Mutational analysis of a minibinder against a Sphingomonadaceae DUF4326 protein

The starting design was a 90-residue helical minibinder that lay with its second and third helices against a largely helical patch of a DUF4326 domain-containing protein from Sphingomonadaceae. All structures were computed, and the effect of each sequence change was inferred from prediction rather than measured.

Target sequence, possibly a single domain: MITGNRRASGPPETFGNRPRRLQRTRRRNAFTPAGAIYVGRPTLWSNPFAGRPHIGHARSVILYRAWLADDLTPRILAAAGFGMDEIRTLARWRRRLLKALPRIAGKNLQCWCPTTSSWCHADVLLALANGATAE

Starting binder sequence: DKRRRRKIKALKKLKKEVKKRKKKVKSRAEKRAIRLVIEHIDAVIADLEEGAKSGKAAINLFEQIIKDAAEKVGKRLFPIFRYYLEILKQ

Co-folded model of the target and the binder:
């Protein structure tokens, strides 16, 4: 368990401990493995764009990424169906989430999406929390 | 179904045109705006392939993203974007 002293060395530090996405299933009584963090509703990490009328799953993930990157203008948010109070809430939520990112760094993230799904907000969180080593 | 396939084909062509434009821009703000358009095109294609229908709100959202991008990278591409938006509204 003591592997944190490898910063100076490079590649060996990252070997075998890369955080990944895990699927939460009812078949396992919604069990969250030790050390993993559930990032669905109603946590701080959930996707505010998921489940909204006329926003498909893939689009909700793109909006989540853009929201956290500060790439969504108020006009885009209004077009997505958010009112002014909701837009203010999203701005505060974004700040809280980004400040809290270190809490999930290095940890597996669990959501309801199948691990093979091309579209999951947990992948956005993995990239942000762990330094987006590529892309 | 035949209409949906036409929309996907049009969106794939739009994506190619947008990617060509991305190679020519230098500003980080312009690149970020174009990235969002490309990502949104991919999301719309994925929704259409799953049989989802484009509602008015989804079309309005895509239109606004394109308008914001056109303001940053030049309005000469707007007629092309408008043409594809009209296909999506059908």
């Amino acid at each position: 368990m003591i592997t944190g002293n490898r910063r100076a060395s490079g590649p060996p530090e990252t070997f075998g401990n890369r955080p990944r996405r895990l699927q939460r299933t009812r078949r396992r009584n919604a069990f969250t493995p030790a050390g993993a963090i559930y990032v669905g509703r109603p946590t701080l990490w959930s996707n505010p764009f998921a489940g909204r009328p006329h926003i498909g799953h893939a689009r909700s993930v793109i909006l989540y990424r853009a929201w956290l990157a500060d790439d969504l203008t108020p006009r885009i948010l209004a077009a997505a169906g958010f009112g002014m109070d909701e837009i203010r809430t999203l701005a505060r939520w974004r700040r809280r989430l980004l400040k809290a990112l270190p809490r999930i760094a290095g940890k597996n993230l669990q959501c309801w999406c199948p691990t093979t799904s091309s579209w999951c907000h947990a992948d956005v969180l993995l990239a942000l929390a762990n330094g987006a080593t590529a892309e | 179904d035949k209409r949906r396939r036409r929309k996907i084909k049009a969106l794939k062509k739009l994506k190619k045109e947008v990617k060509k434009r991305k190679k020519k821009v230098k500003s980080r703000a312009e690149k970020r705006a174009i990235r969002l358009v490309i990502e949104h095109i991919d999301a719309v294609i994925a929704d259409l392939e799953e049989g989802a229908k484009s509602g008015k709100a989804a079309i309005n959202l895509f239109e606004q993203i394109i308008k914001d991008a056109a303001e940053k990278v030049g309005k000469r591409l707007f007629p092309i974007f408008r043409y594809y938006l009209e296909i999506l509204k059908q």

The binder's second helix ran from the target's Asp71, past Arg65, Ile62 and Arg59, to Trp119. Its third helix covered the target's Ile76, Ala79 and Ala80 and presented acidic side chains to Arg75. Each mutant was built on and compared with the current lead, initially this design. All mutations were in the binder.

The first mutant combined Asp47Trp and Ile65Leu. Asp47 had rested on the target's Gly56 and formed a salt bridge with Arg59, while Ile65 had touched the target's Ile76. The pair was predicted to destabilize the complex severely, and no reliable pose emerged. Trading a charge partner for a bulky indole may have been costly, although the two mutations could not be separated.

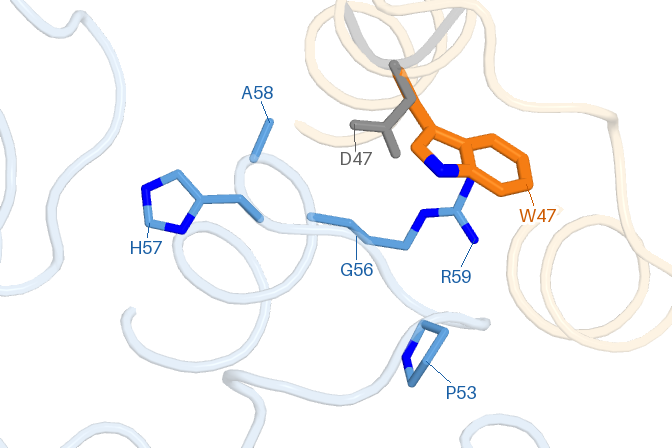
Asp47Trp near the target's Gly56, His57 and Arg59, with the old side chain in gray, the new one in orange and target residues in blue. Here and below, any dashes link polar atoms that lie close in one sampled model; the text follows the consensus of the predictions, so the two can differ.

Lys53Asp and Pro79Arg altered a loop and the fourth helix, where neither original residue had a steady target contact. This mutant outperformed the starting design in silico and became the current lead. The new residues also lacked steady contacts, so the interface offered no explanation for the gain.

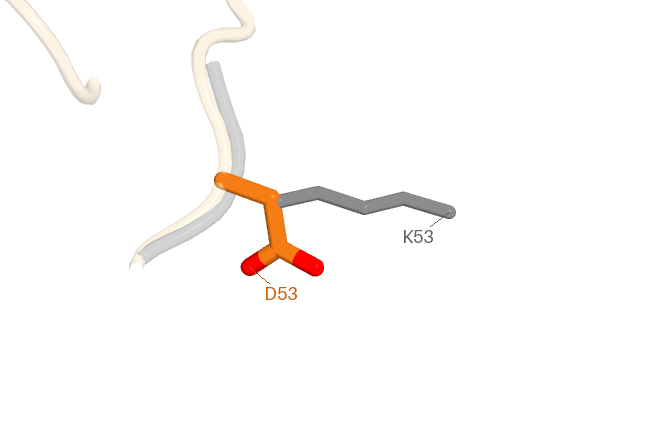
Lys53Asp, with no target residue near enough to be drawn.

Asp68Val replaced a residue that had hydrogen-bonded to the target's Thr73, paired with Arg75 and leaned on Ile76. Predicted binding diminished sharply, leaving the binder without a dependable placement. Valine can supply neither polar interaction, which suggested that this site needed a carboxylate or similar partner.

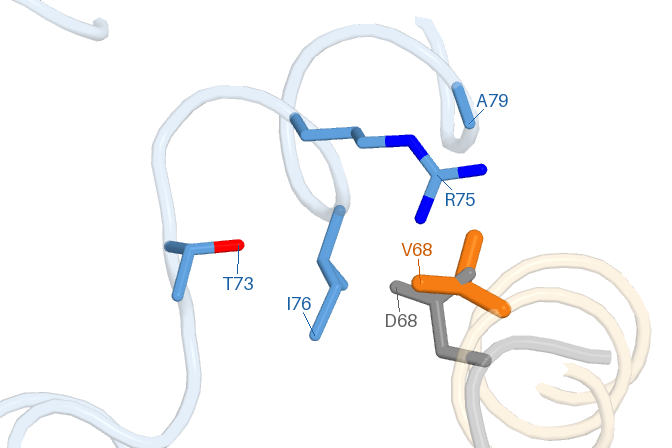
Asp68Val beside the target's Thr73, Arg75 and Ile76.

Arg32His, Glu39Asp, Asp47Arg and Ile65Leu were introduced together. On the target, Arg32 had engaged the Ala69 backbone and Asp71, Glu39 had met Ile62 and Arg65, Asp47 had touched Gly56, and Ile65 had touched Ile76. The mutant was expected to reduce affinity greatly and gave no trustworthy pose. Shorter side chains may have broken two salt bridges, and the new arginine may have repelled the target's Arg59, but no single cause was isolated.

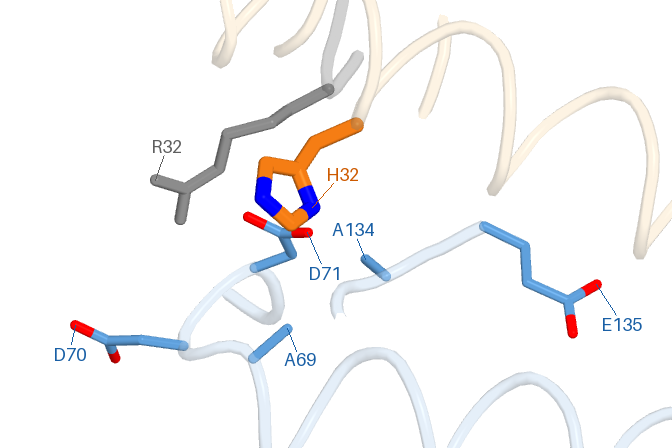
Arg32His near the target's Ala69, Asp71 and Glu135.

Leu61Phe enlarged a side chain that had sat against the target's Ala79 and Ala80. It underperformed the current lead by a wide margin in silico, and its position on the target was uncertain. This shallow surface probably suited leucine better than a rigid aromatic ring.

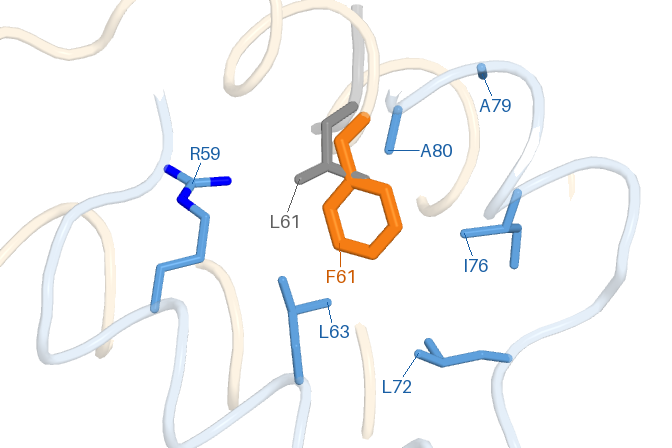
Leu61Phe near the target's Leu63, Ile76, Ala79 and Ala80.

Leu36Phe enlarged a residue that had only grazed the target's Ile62, Arg65, Ala66, Asp71, Leu72 and Ile76. The mutation was predicted to stabilize the complex and was carried forward. The ring settled against the target's Ile62, Ala66 and Leu72, apparently filling a hydrophobic hollow that leucine had left partly empty. The binder's Ala43 also gained contact with the target's Ile62 and Trp119, and the binder's Arg35 moved away from the like-charged target Arg65.

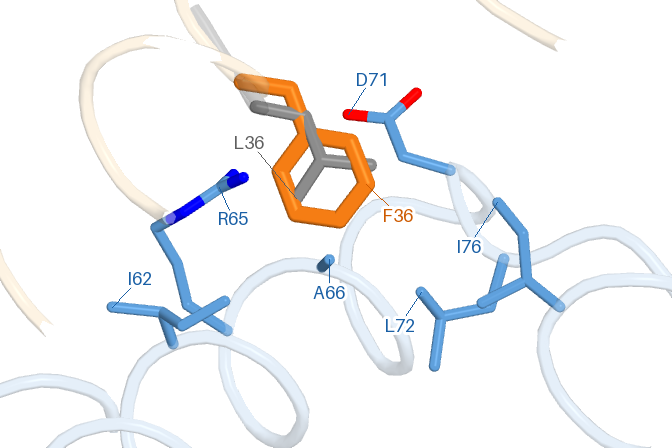
Leu36Phe among the target's Ile62, Ala66 and Leu72.

Gln64Val shortened a side chain lying across the target's Arg75, Ile76 and Ala79. Expected affinity was essentially unchanged, and the current lead was retained. Valine touched the same residues, suggesting that the amide was dispensable, although the binder's Asp68 lost its hydrogen bond to the target's Thr73.

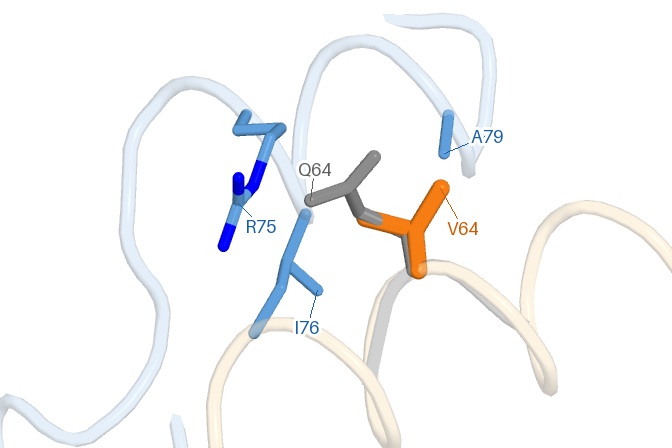
Gln64Val against the target's Arg75, Ile76 and Ala79.

Ala43Val was paired with Gln64Trp. Ala43 had nestled among the target's Ala58, Arg59, Ile62 and Trp119, and Gln64 had covered Arg75, Ile76 and Ala79. Together they were predicted to diminish binding. Valine kept its neighbors, but tryptophan lost the target's Ile76, and the binder's Arg32 and Asp47 lost hydrogen bonds to the target backbone, though Asp47 regained its salt bridge. Added bulk at either site may have nudged the helices out of place.

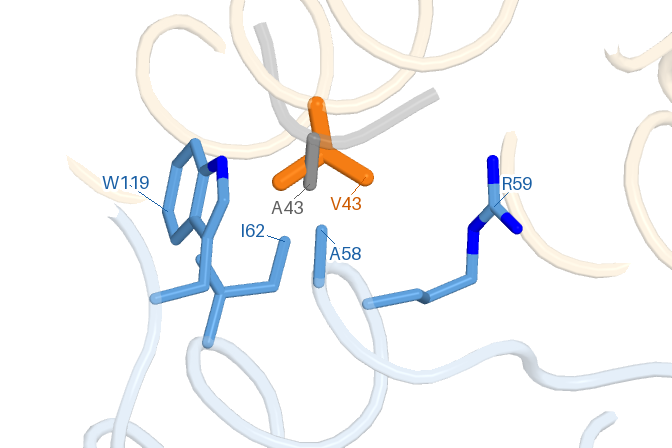
Ala43Val among the target's Ala58, Arg59, Ile62 and Trp119.

Arg32Phe removed the guanidinium group that had hydrogen-bonded to the target's Ala69 backbone and paired with Asp71. A large loss of affinity was expected, and no credible pose was found. A phenyl ring can make neither interaction, so arginine probably served as a polar anchor for this end of the helix.

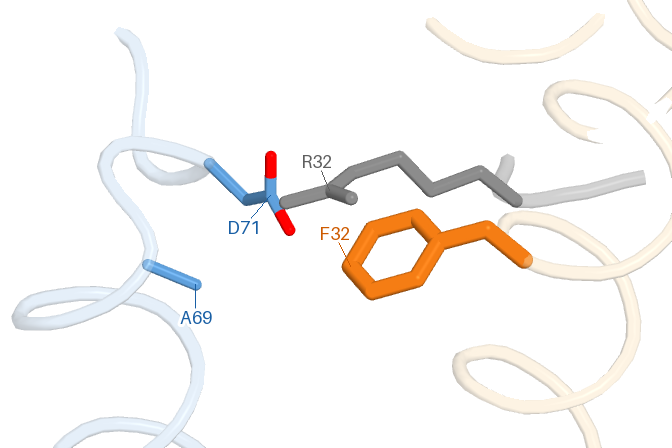
Arg32Phe beside the target's Ala69 and Asp71.

Arg32Met and Leu61Glu changed that same arginine and the leucine resting on the target's Ala79 and Ala80. The combination was predicted to destabilize the complex strongly. Methionine made no lasting contact, while glutamate kept the target's Ala80 and formed a salt bridge with Arg59. The binder's Phe36 also lost the target's Leu72. The new ion pair apparently could not offset the lost anchor and hydrophobic packing.

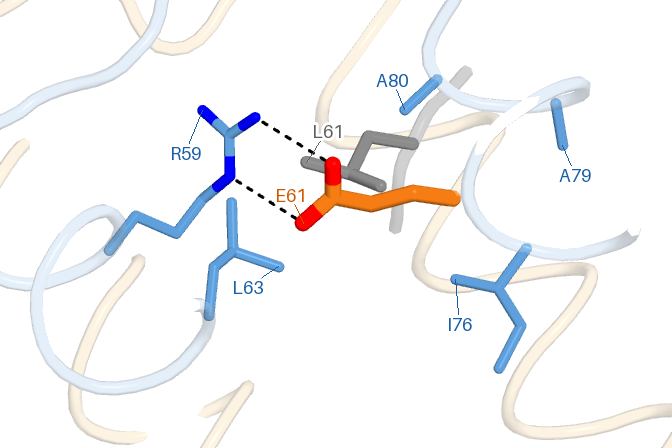
Leu61Glu near the target's Arg59, Ala79 and Ala80.

The next mutant carried Glu39Leu, His40Met, Ala52Glu and Ala58Gly. Glu39 had touched the target's Ile62 and paired with Arg65, and His40 had touched Ile62 and hydrogen-bonded to Arg59. The binder's Ala52 had no regular partner, while its Ala58 made a backbone hydrogen bond to the target's Arg59. The set was predicted to boost binding, and all four were kept in the current lead.

Leu39 lay against the target's Ile62 and Arg65 without the salt bridge, and Met40 reached Leu63 as well as Arg59 and Ile62. Glu52 hydrogen-bonded to the target's His57 backbone and, through its own backbone, to Arg59, whereas Gly58 made only glancing contact. The binder's Asp47 again paired with the target's Arg59. Broader hydrophobic coverage and a richer polar network plausibly helped, but no one mutation could be credited.

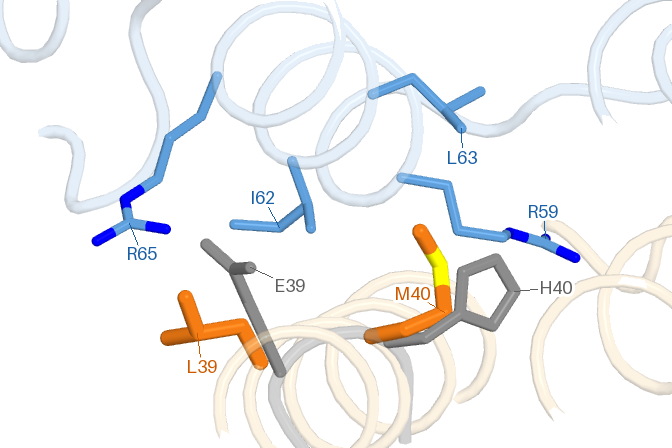
His40Met and Glu39Leu against the target's Arg59, Ile62, Leu63 and Arg65.

Asp47Thr, Ser54Phe, Gly58Trp and Gln64Asp were then combined. Asp47 had bonded to the target backbone from His57 to Arg59 and paired with Arg59, to which Ser54 also hydrogen-bonded. Gly58 had brushed the target's His54 and Arg59, and Gln64 had covered Arg75, Ile76 and Ala79. The mutant underperformed badly in silico and could not be placed reliably. Dismantling the network around the target's Arg59 while crowding it with aromatic rings was a possible cause.

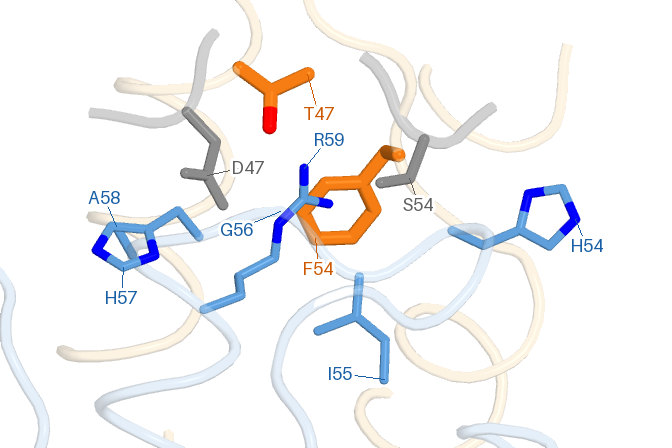
Asp47Thr and Ser54Phe, laid onto the earlier design's pose, beside the target's His54 to Arg59.

Glu71His replaced a salt-bridge partner of the target's Arg75. Predicted binding stayed about level, and the mutation was not adopted. Histidine had no persistent contact, so this ion pair seemed expendable, perhaps because the binder's Asp68 also served that arginine.

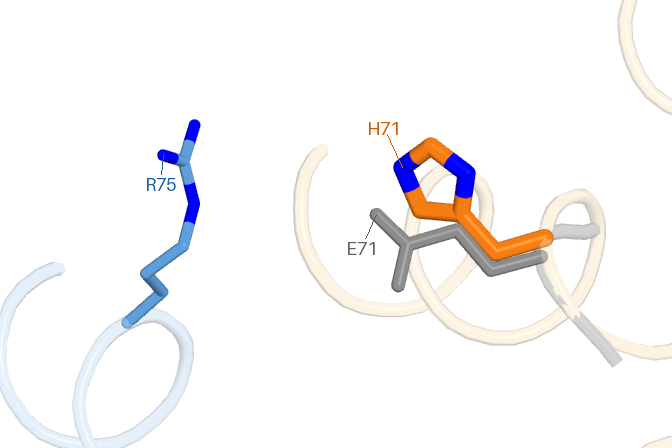
Glu71His near the target's Arg75.

Asp42Lys and Asn60Ile changed residues that had only skimmed the target's Trp119 and Ala79, respectively. The mutant performed comparably to the current lead in silico and did not replace it. Both new side chains remained marginal contacts, consistent with tolerant positions at the rim.

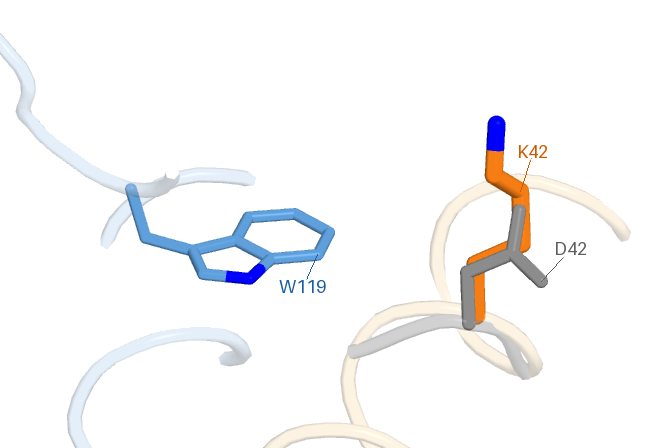
Asp42Lys beside the target's Trp119.

Phe36Lys, Ala43Ser, Glu52Gln and Asp68Glu formed another mutant. On the target, Phe36 had occupied the hollow by Ile62, Ala66 and Leu72, and Ala43 the niche by Trp119. Glu52 had bonded to the target's His57 and Arg59, and Asp68 to Thr73 and Arg75. These mutations were expected to reduce affinity. Lysine left the hollow to pair with the target's Asp71, while the binder's Arg32 lost both polar interactions. Ser43 kept its neighbors, but Gln52 lost the bond to the target's Arg59 and Glu68 the salt bridge to Arg75. The emptied hollow and displaced anchor were plausible, though unisolated, causes.

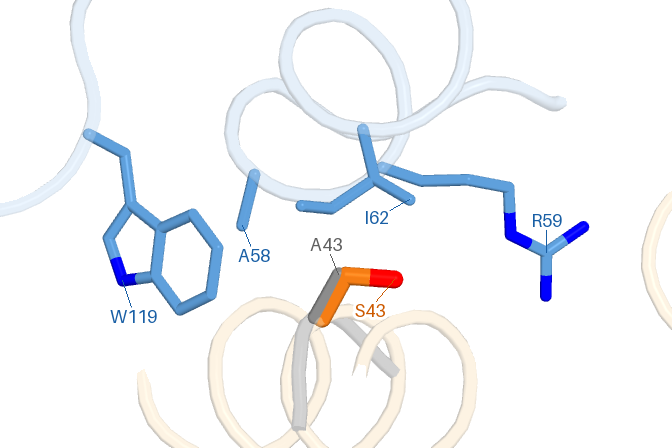
Ala43Ser among the target's Ala58, Arg59, Ile62 and Trp119.

Asp42Lys was also tested alone, reversing a charge at the edge of the target's Trp119. No appreciable change in affinity was predicted, and the current lead stood. Lysine made equally slight contact, suggesting that charge mattered little here.

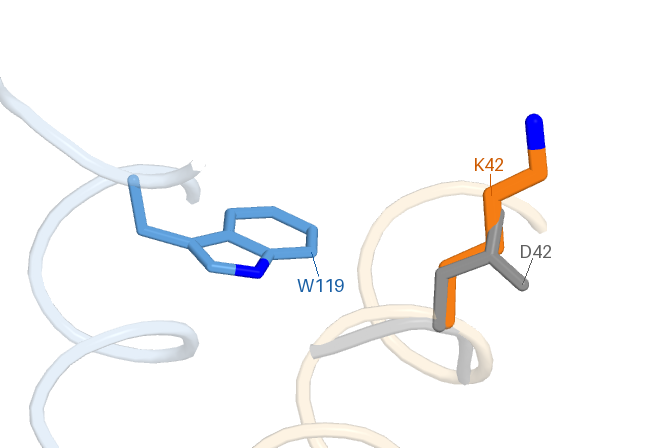
Asp42Lys near the target's Trp119.

Ala43Leu lengthened the side chain enclosed by the target's Ala58, Arg59, Ile62 and Trp119. It was predicted to diminish binding markedly. The pose shifted, and leucine retained only the target's Arg59 and Ile62. The binder's Leu39 lost the target's Arg65, and Met40 lost Ile62 and Leu63. The niche was probably too small for leucine, forcing the helix aside.

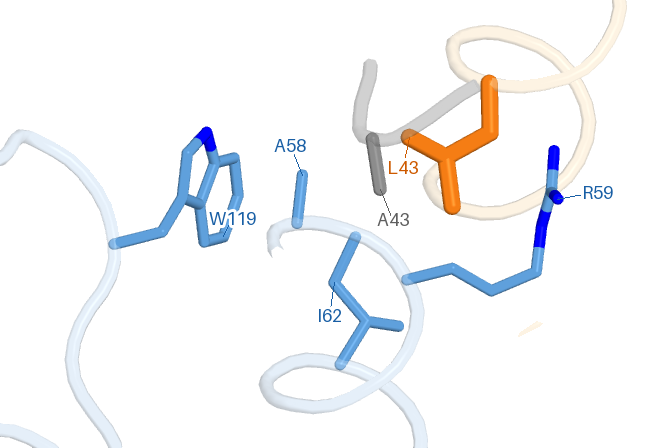
Ala43Leu among the target's Ala58, Arg59, Ile62 and Trp119.

Leu39Val, Ala43Gln, Ala46Phe and Gly58Glu were made together. Leu39 had covered the target's Ile62 and Arg65, both alanines had touched Trp119, and Gly58 had lightly met His54 and Arg59. The mutant was predicted to destabilize the complex greatly, with no convincing pose. Crowding near the target's Trp119 would fit the Ala43Leu result, although the other mutations may have contributed.

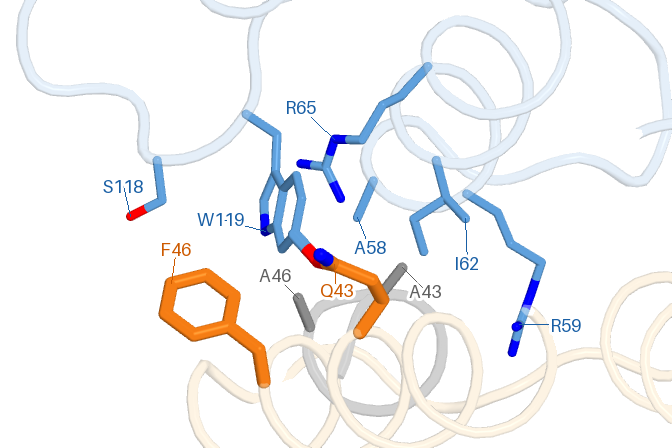
Ala43Gln and Ala46Phe near the target's Arg59, Ile62 and Trp119.

The best design overall carried Leu36Phe, Glu39Leu, His40Met, Ala52Glu, Lys53Asp, Ala58Gly and Pro79Arg. It far outperformed the starting design in silico, and its interface was predicted with confidence.

Final binder sequence: DKRRRRKIKALKKLKKEVKKRKKKVKSRAEKRAIRFVILMIDAVIADLEEGEDSGKAGINLFEQIIKDAAEKVGKRLFRIFRYYLEILKQ

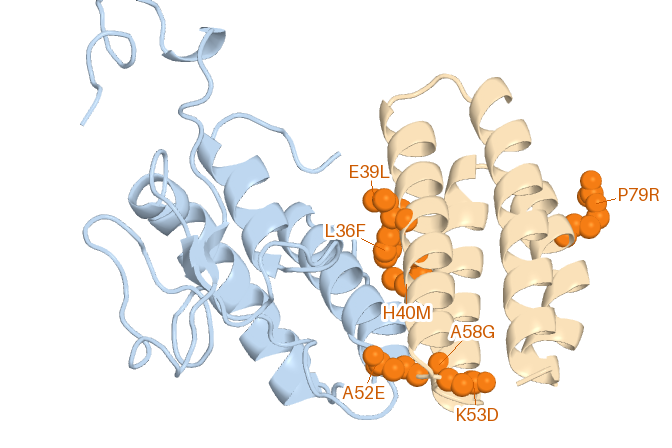
The final complex, with the target in pale blue, the binder in pale orange and side chains differing from the start as orange spheres.

The predictions favored a hydrophobic center with polar anchors around it. At the center, the binder's Phe36 filled the hollow formed by the target's Ile62, Ala66 and Leu72. Leu39 and Met40, supported only as part of a group, extended coverage around the target's Ile62. Alanine suited binder position 43, beside the target's Trp119, and leucine suited position 61, over the target's Ala79 and Ala80.

The favored anchors were the binder's Arg32, facing the target's Ala69 and Asp71, and its Asp68, facing Thr73 and Arg75. The binder's Asp47, Glu52 and Ser54 bonded to the target's His57 to Arg59 stretch, though none was tested alone. Binder positions 42, 60 and 71 tolerated the substitutions tried, and position 64 accepted valine. The predictions argued against bulk at binder position 43, an aromatic ring at 61, and nonpolar replacements for Arg32 or Asp68.